Client: My target is bacterial thioredoxin: MSVEKLTAESFEKEVLLSDKPVLIDFFATWCGPCKMLAPVIDELAKEKTDIKVFKVDVDEQGELAGRFGVYSIPTIITFKDGKQYKKAVGYQPKAGLLKLVE

The starting nanobody is: QWQLVESGGGLVQAGGSLRLSCTASGFIDSIVRTGWYRQTAGNEREWVAAISRGGSTYYADSVKGRFTISRDNAKNTVYLQMNSLKPEDTAVYYCAANVEDRGSPPVIRFYWGQGTPVTVSS

How does it sit?

Consultant: All structures and outcomes here are computed predictions, not measurements. Numbering runs sequentially along each chain. In CDR3, Ile108 and Phe110 lie against target Trp30 and Ile73, and form backbone hydrogen bonds with target Ile73 and Tyr71, respectively. In CDR1, Arg33 rests on target Trp30 and makes a salt bridge with target Asp59, which framework residues Tyr37 and Trp47 also contact.

Client: With that baseline, what about isoleucine in place of Asn98 and lysine in place of Ile108? Both original residues touch target Trp30.

Consultant: The mutant ranks far worse, with no reliable pose. Lysine probably brings charge into a nonpolar contact, though either edit could be responsible.

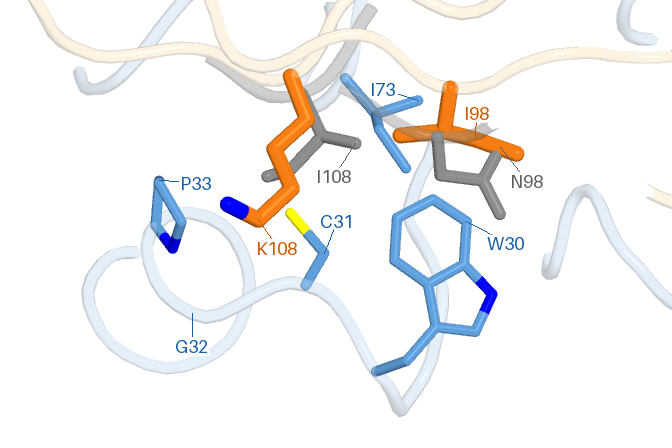
Isoleucine in place of Asn98 and lysine in place of Ile108, with old side chains gray, new ones orange, and target residues including Trp30 and Ile73 blue. The close-ups each come from a single predicted structure, whose polar contacts are dashed; some don't hold up in repeat predictions, and the text doesn't count them.

Client: And leucine in place of both Arg33 and Phe110, which share target Trp30?

Consultant: It is predicted to bind far worse, and its placement is uncertain. Leucine supplies neither a charge for target Asp59 nor an aromatic ring, and both losses may matter.

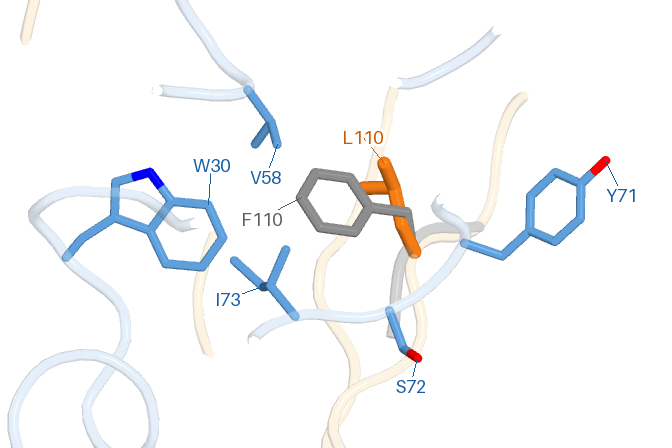
Leucine in place of Phe110, overlaid on the earlier pose near target Trp30, Val58 and Ile73.

Client: Tryptophan in place of Ile108, with asparagine in place of Arg109? The isoleucine meets target Trp30, Cys31, Pro33 and Ile73; the arginine only grazes target Tyr71 and Ser72.

Consultant: That ranks worse. No dependable pose emerges, but tryptophan may be too bulky for this patch.

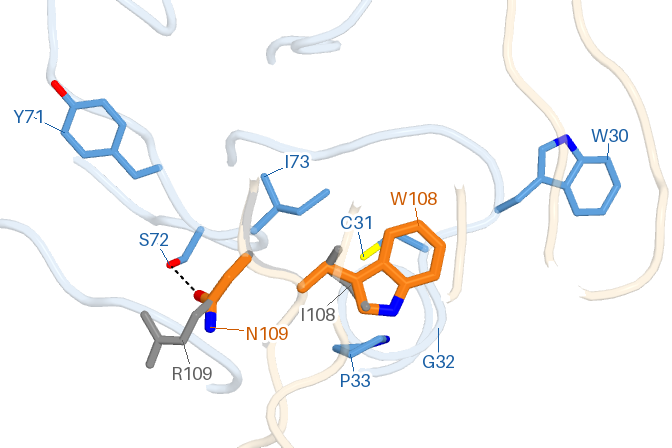
Tryptophan in place of Ile108 and asparagine in place of Arg109, near target Trp30, Pro33 and Ser72.

Client: What of threonine in place of salt-bridging Arg33, and proline in place of lightly engaged Arg109?

Consultant: The pair is predicted to be very damaging, leaving the pose unresolved. Threonine cannot form the salt bridge, and proline may distort the hydrogen-bonded CDR3 backbone.

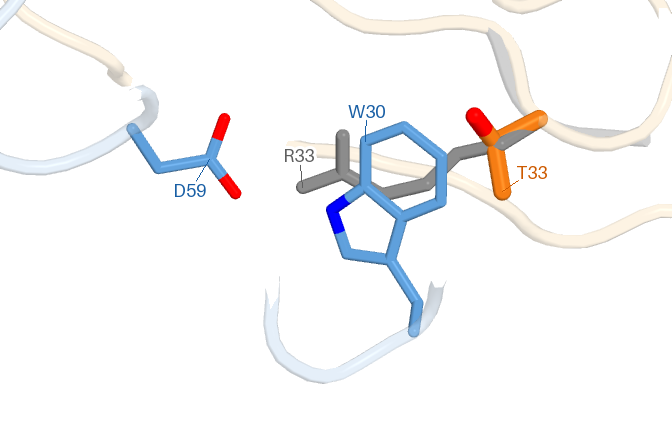
Threonine in place of Arg33, overlaid on the earlier pose beside target Trp30 and Asp59.

Client: At the same sites, histidine in place of Arg33 and tyrosine in place of Arg109?

Consultant: This ranks far worse, without a trustworthy pose. Histidine, shorter and mostly neutral, is probably a poor partner for target Asp59.

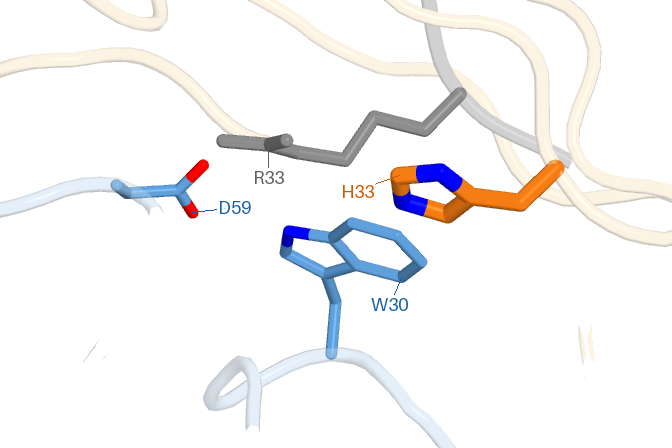
Histidine in place of Arg33, beside target Trp30 and Asp59.

Client: Alanine in place of Arg33, plus leucine in place of Val107, which touches target Ser72 and Val89?

Consultant: Predicted binding is far worse, and the contacts are uncertain. Losing arginine's reach and charge could suffice, so leucine's effect is unclear.

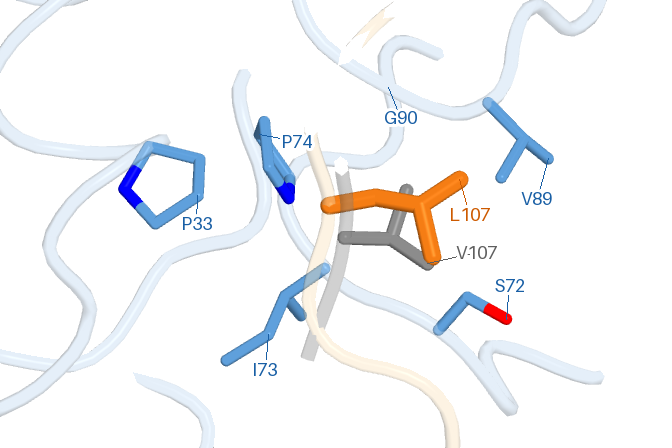
Leucine in place of Val107, near target Ser72, Val89 and Gly90.

Client: How about tyrosine in place of Ile108 and histidine in place of Phe110, the pair covering target Trp30 and Ile73?

Consultant: The mutant ranks worse. Both backbone hydrogen bonds survive, but neither side chain packs against target Ile73, and His110 loses target Trp30. The pose shifts, bringing binder Val32 onto target Trp30 and breaking binder Tyr37's bond to target Asp59. These more polar rings seem to fit less well.

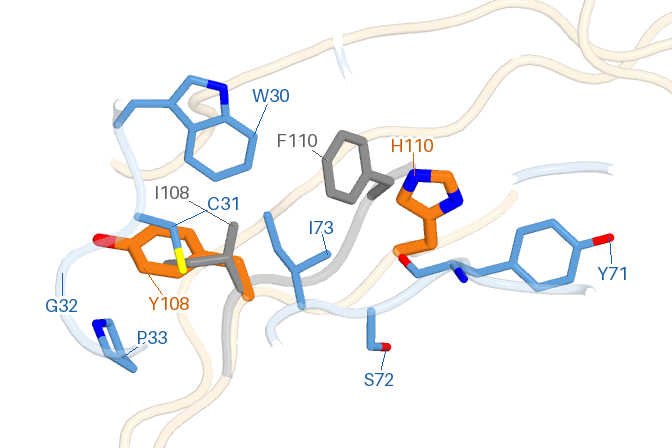
Tyrosine in place of Ile108 and histidine in place of Phe110, near target Trp30, Tyr71 and Ile73.

Client: Threonine in place of Ile28 and proline in place of Ser104? Neither original residue holds a steady target contact.

Consultant: This ranks better and becomes the baseline. The new residues make no steady contact either, but binder Pro106 gains packing and a backbone hydrogen bond with target Tyr91, and binder Val107 reaches target Ile73. Proline may stiffen CDR3 usefully, though the two edits cannot be separated.

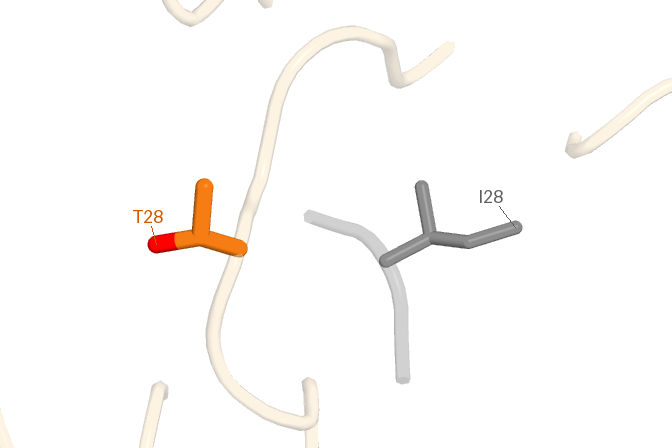
Threonine in place of Ile28, with the old binder overlaid on the new pose and no target residue close enough to draw.

Client: Isoleucine in place of Val107 and arginine in place of Phe110? The valine now touches target Ser72, Ile73 and Gly90; the phenylalanine, target Trp30, Tyr71 and Ile73.

Consultant: Together they are predicted to be very damaging, with no settled pose. Trading a ring for a charge on a largely nonpolar surface may contribute.

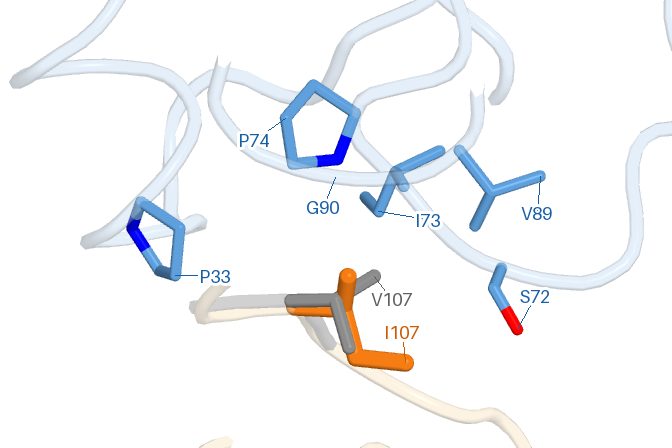
Isoleucine in place of Val107, near target Ser72, Ile73 and Gly90.

Client: What about leucine in place of both Ile108 and Phe110, over target Trp30 and Ile73?

Consultant: That ranks far worse and cannot be placed reliably. Both sites stay hydrophobic, which suggests that shape matters too.

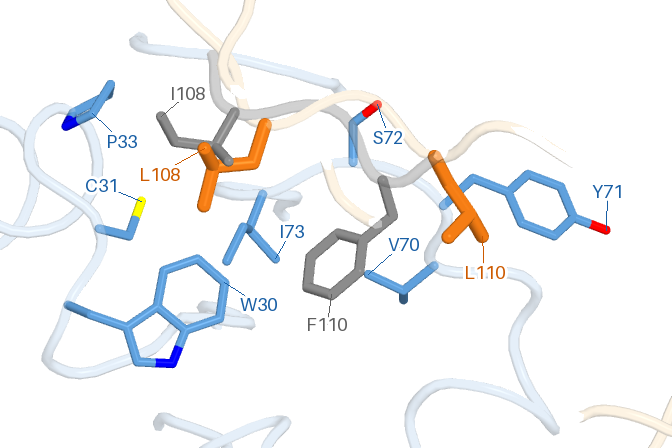
Leucine in place of Ile108 and Phe110, near target Trp30, Pro33, Tyr71 and Ile73.

Client: Threonine in place of Arg33 and leucine in place of Phe110, both partners of target Trp30?

Consultant: It is predicted to bind far worse. The geometry is uncertain, but losing salt bridge and ring together is a plausible cause.

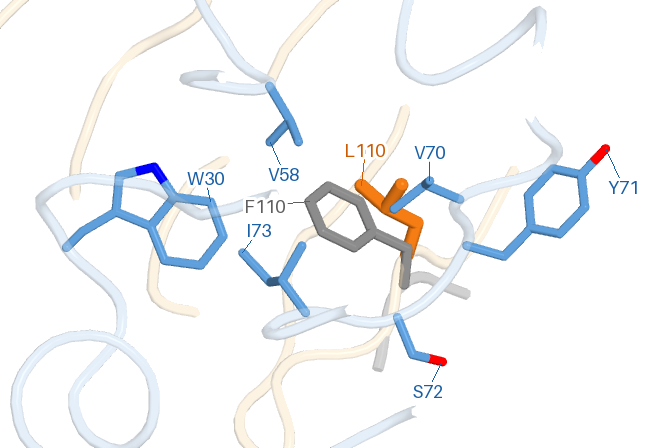
Leucine in place of Phe110, near target Trp30, Tyr71 and Ile73.

Client: Tyrosine in place of Val107 and tryptophan in place of Phe110, both neighbors of target Ile73?

Consultant: These are predicted to be tolerated, ranking about the same, so the baseline stays. Tyr107 touches target Ser72 and Val89. Trp110 keeps phenylalanine's contacts and adds target Val58 and Ser72, while binder Tyr37 loses its bond to target Asp59. Gains and losses may cancel.

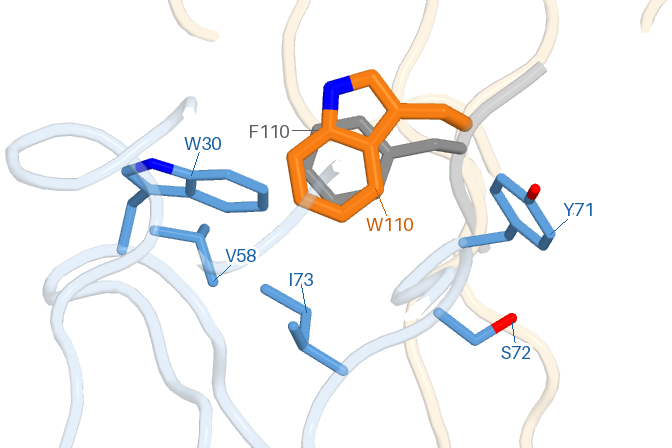
Tryptophan in place of Phe110, among target Trp30, Val58, Tyr71, Ser72 and Ile73.

Client: Suppose tyrosine in place of Val107 comes with isoleucine in place of Arg33, target Asp59's partner?

Consultant: Then the mutant ranks far worse, lacking a credible pose. Since tyrosine is tolerated alongside Trp110, suspicion falls on losing arginine.

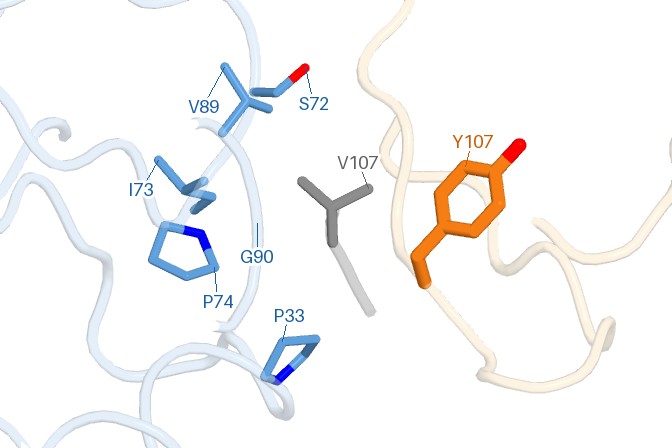
Tyrosine in place of Val107, overlaid on the earlier pose near target Ser72 and Val89.

Client: Glutamate in place of Arg33 and alanine in place of Ile108, which both lean on target Trp30?

Consultant: Far worse binding is predicted, with no clear placement. Glutamate probably repels target Asp59, while alanine would leave the nonpolar patch underfilled.

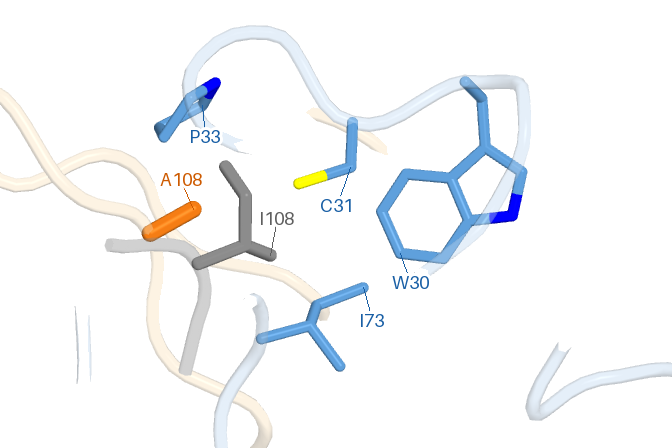
Alanine in place of Ile108, overlaid on the earlier pose near target Trp30, Cys31, Pro33 and Ile73.

Client: Leucine in place of Asp29, which has no steady target contact, and histidine in place of Arg109, which brushes target Tyr71 and Ser72?

Consultant: The pair is predicted to be advantageous and joins the baseline. His109 hydrogen-bonds to target Ser72, Leu29 has no steady partner, and binder Ile108 loses its packing against target Ile73. The new bond may help, though neither edit appears alone.

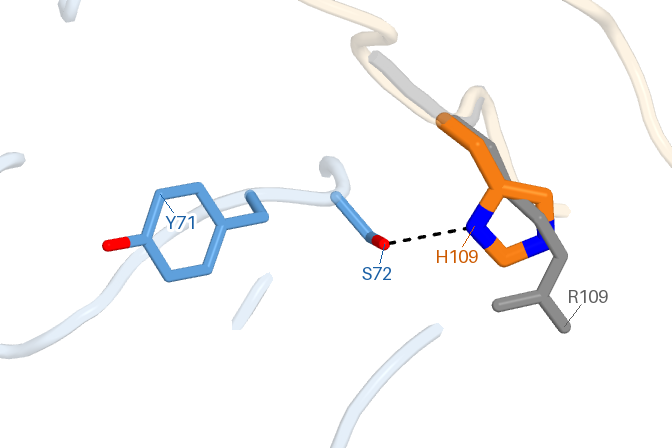
Histidine in place of Arg109, beside target Tyr71 and Ser72.

Client: Isoleucine in place of Pro105 and leucine in place of Ile108? Pro105 lies against target Gly90 and Tyr91; Ile108, against target Trp30, Cys31 and Pro33.

Consultant: This ranks far worse. Ile105 loses target Tyr91, and Leu108 trades target Pro33 for Ile73. Despite new contacts elsewhere, including binder Pro106 with target Met36, the loop may need proline's rigidity or isoleucine's branching.

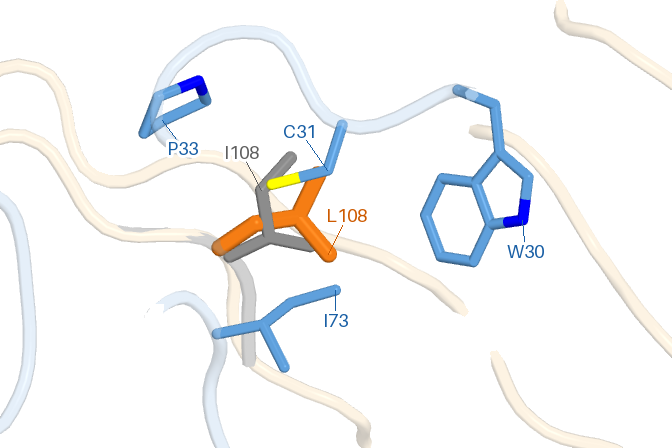
Leucine in place of Ile108, near target Trp30, Cys31, Pro33 and Ile73.

Client: Isoleucine in place of salt-bridging Arg33, with methionine in place of Val107, now against target Ser72 and Gly90?

Consultant: That is predicted to be very damaging, and no pose is convincing. As with every Arg33 replacement, the missing bridge is a likely cause.

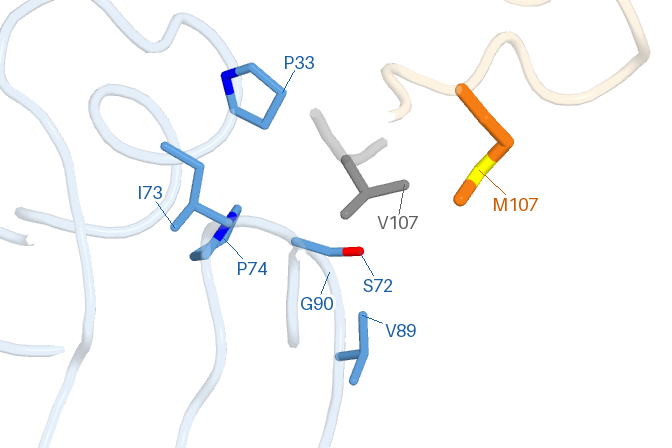
Methionine in place of Val107, overlaid on the earlier pose near target Ser72 and Gly90.

Client: Serine in place of Leu29, which lacks a steady partner, and arginine in place of Phe110, which covers target Trp30, Tyr71 and Ile73?

Consultant: The mutant ranks worse. Arg110 keeps the backbone bond to target Tyr71 and forms a salt bridge with target Asp59, but the ring's packing is gone. The bridge apparently does not compensate, though serine may also cost something.

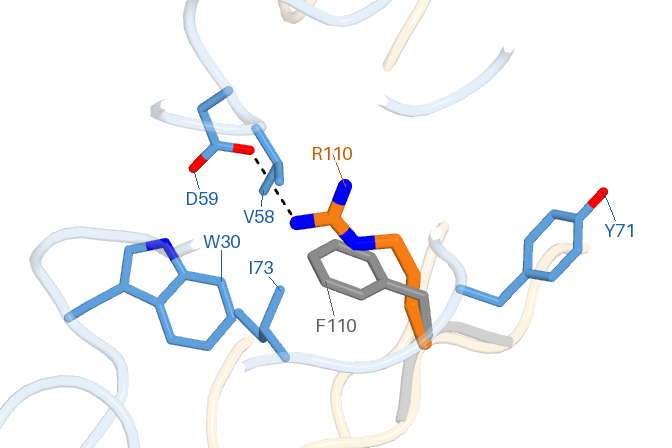
Arginine in place of Phe110, near target Trp30, Asp59 and Tyr71.

Client: Which design comes out best?

Consultant: The one carrying Thr28, Leu29, Pro104 and His109, which ranks far better than the start and has a confidently predicted interface: QWQLVESGGGLVQAGGSLRLSCTASGFTLSIVRTGWYRQTAGNEREWVAAISRGGSTYYADSVKGRFTISRDNAKNTVYLQMNSLKPEDTAVYYCAANVEDRGPPPVIHFYWGQGTPVTVSS

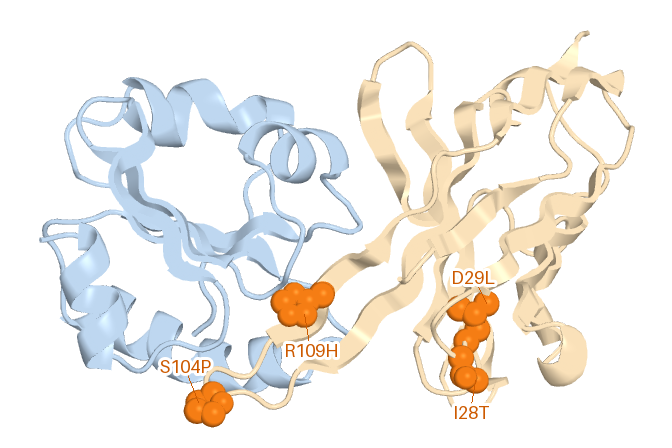
The final complex, with the target pale blue, the binder pale orange and side chains that differ from the start as orange spheres.

Client: So what does this target want from a binder?

Consultant: The predictions favor surrounding target Trp30 while pairing CDR3's backbone with target Tyr71, Ile73 and Tyr91. On the binder, that means arginine at 33 to reach target Asp59, isoleucine at 108 for the nonpolar patch, and a large aromatic at 110, phenylalanine or possibly tryptophan. Position 107 appears more permissive.

With less certainty, because the edits come in pairs, they favor prolines at 104 and 105, histidine at 109 to bond with target Ser72, and Thr28 and Leu29, for which the contacts offer no explanation. They argue against removing or reversing the charge at 33, reshaping or charging 108, and putting leucine, histidine or arginine at 110.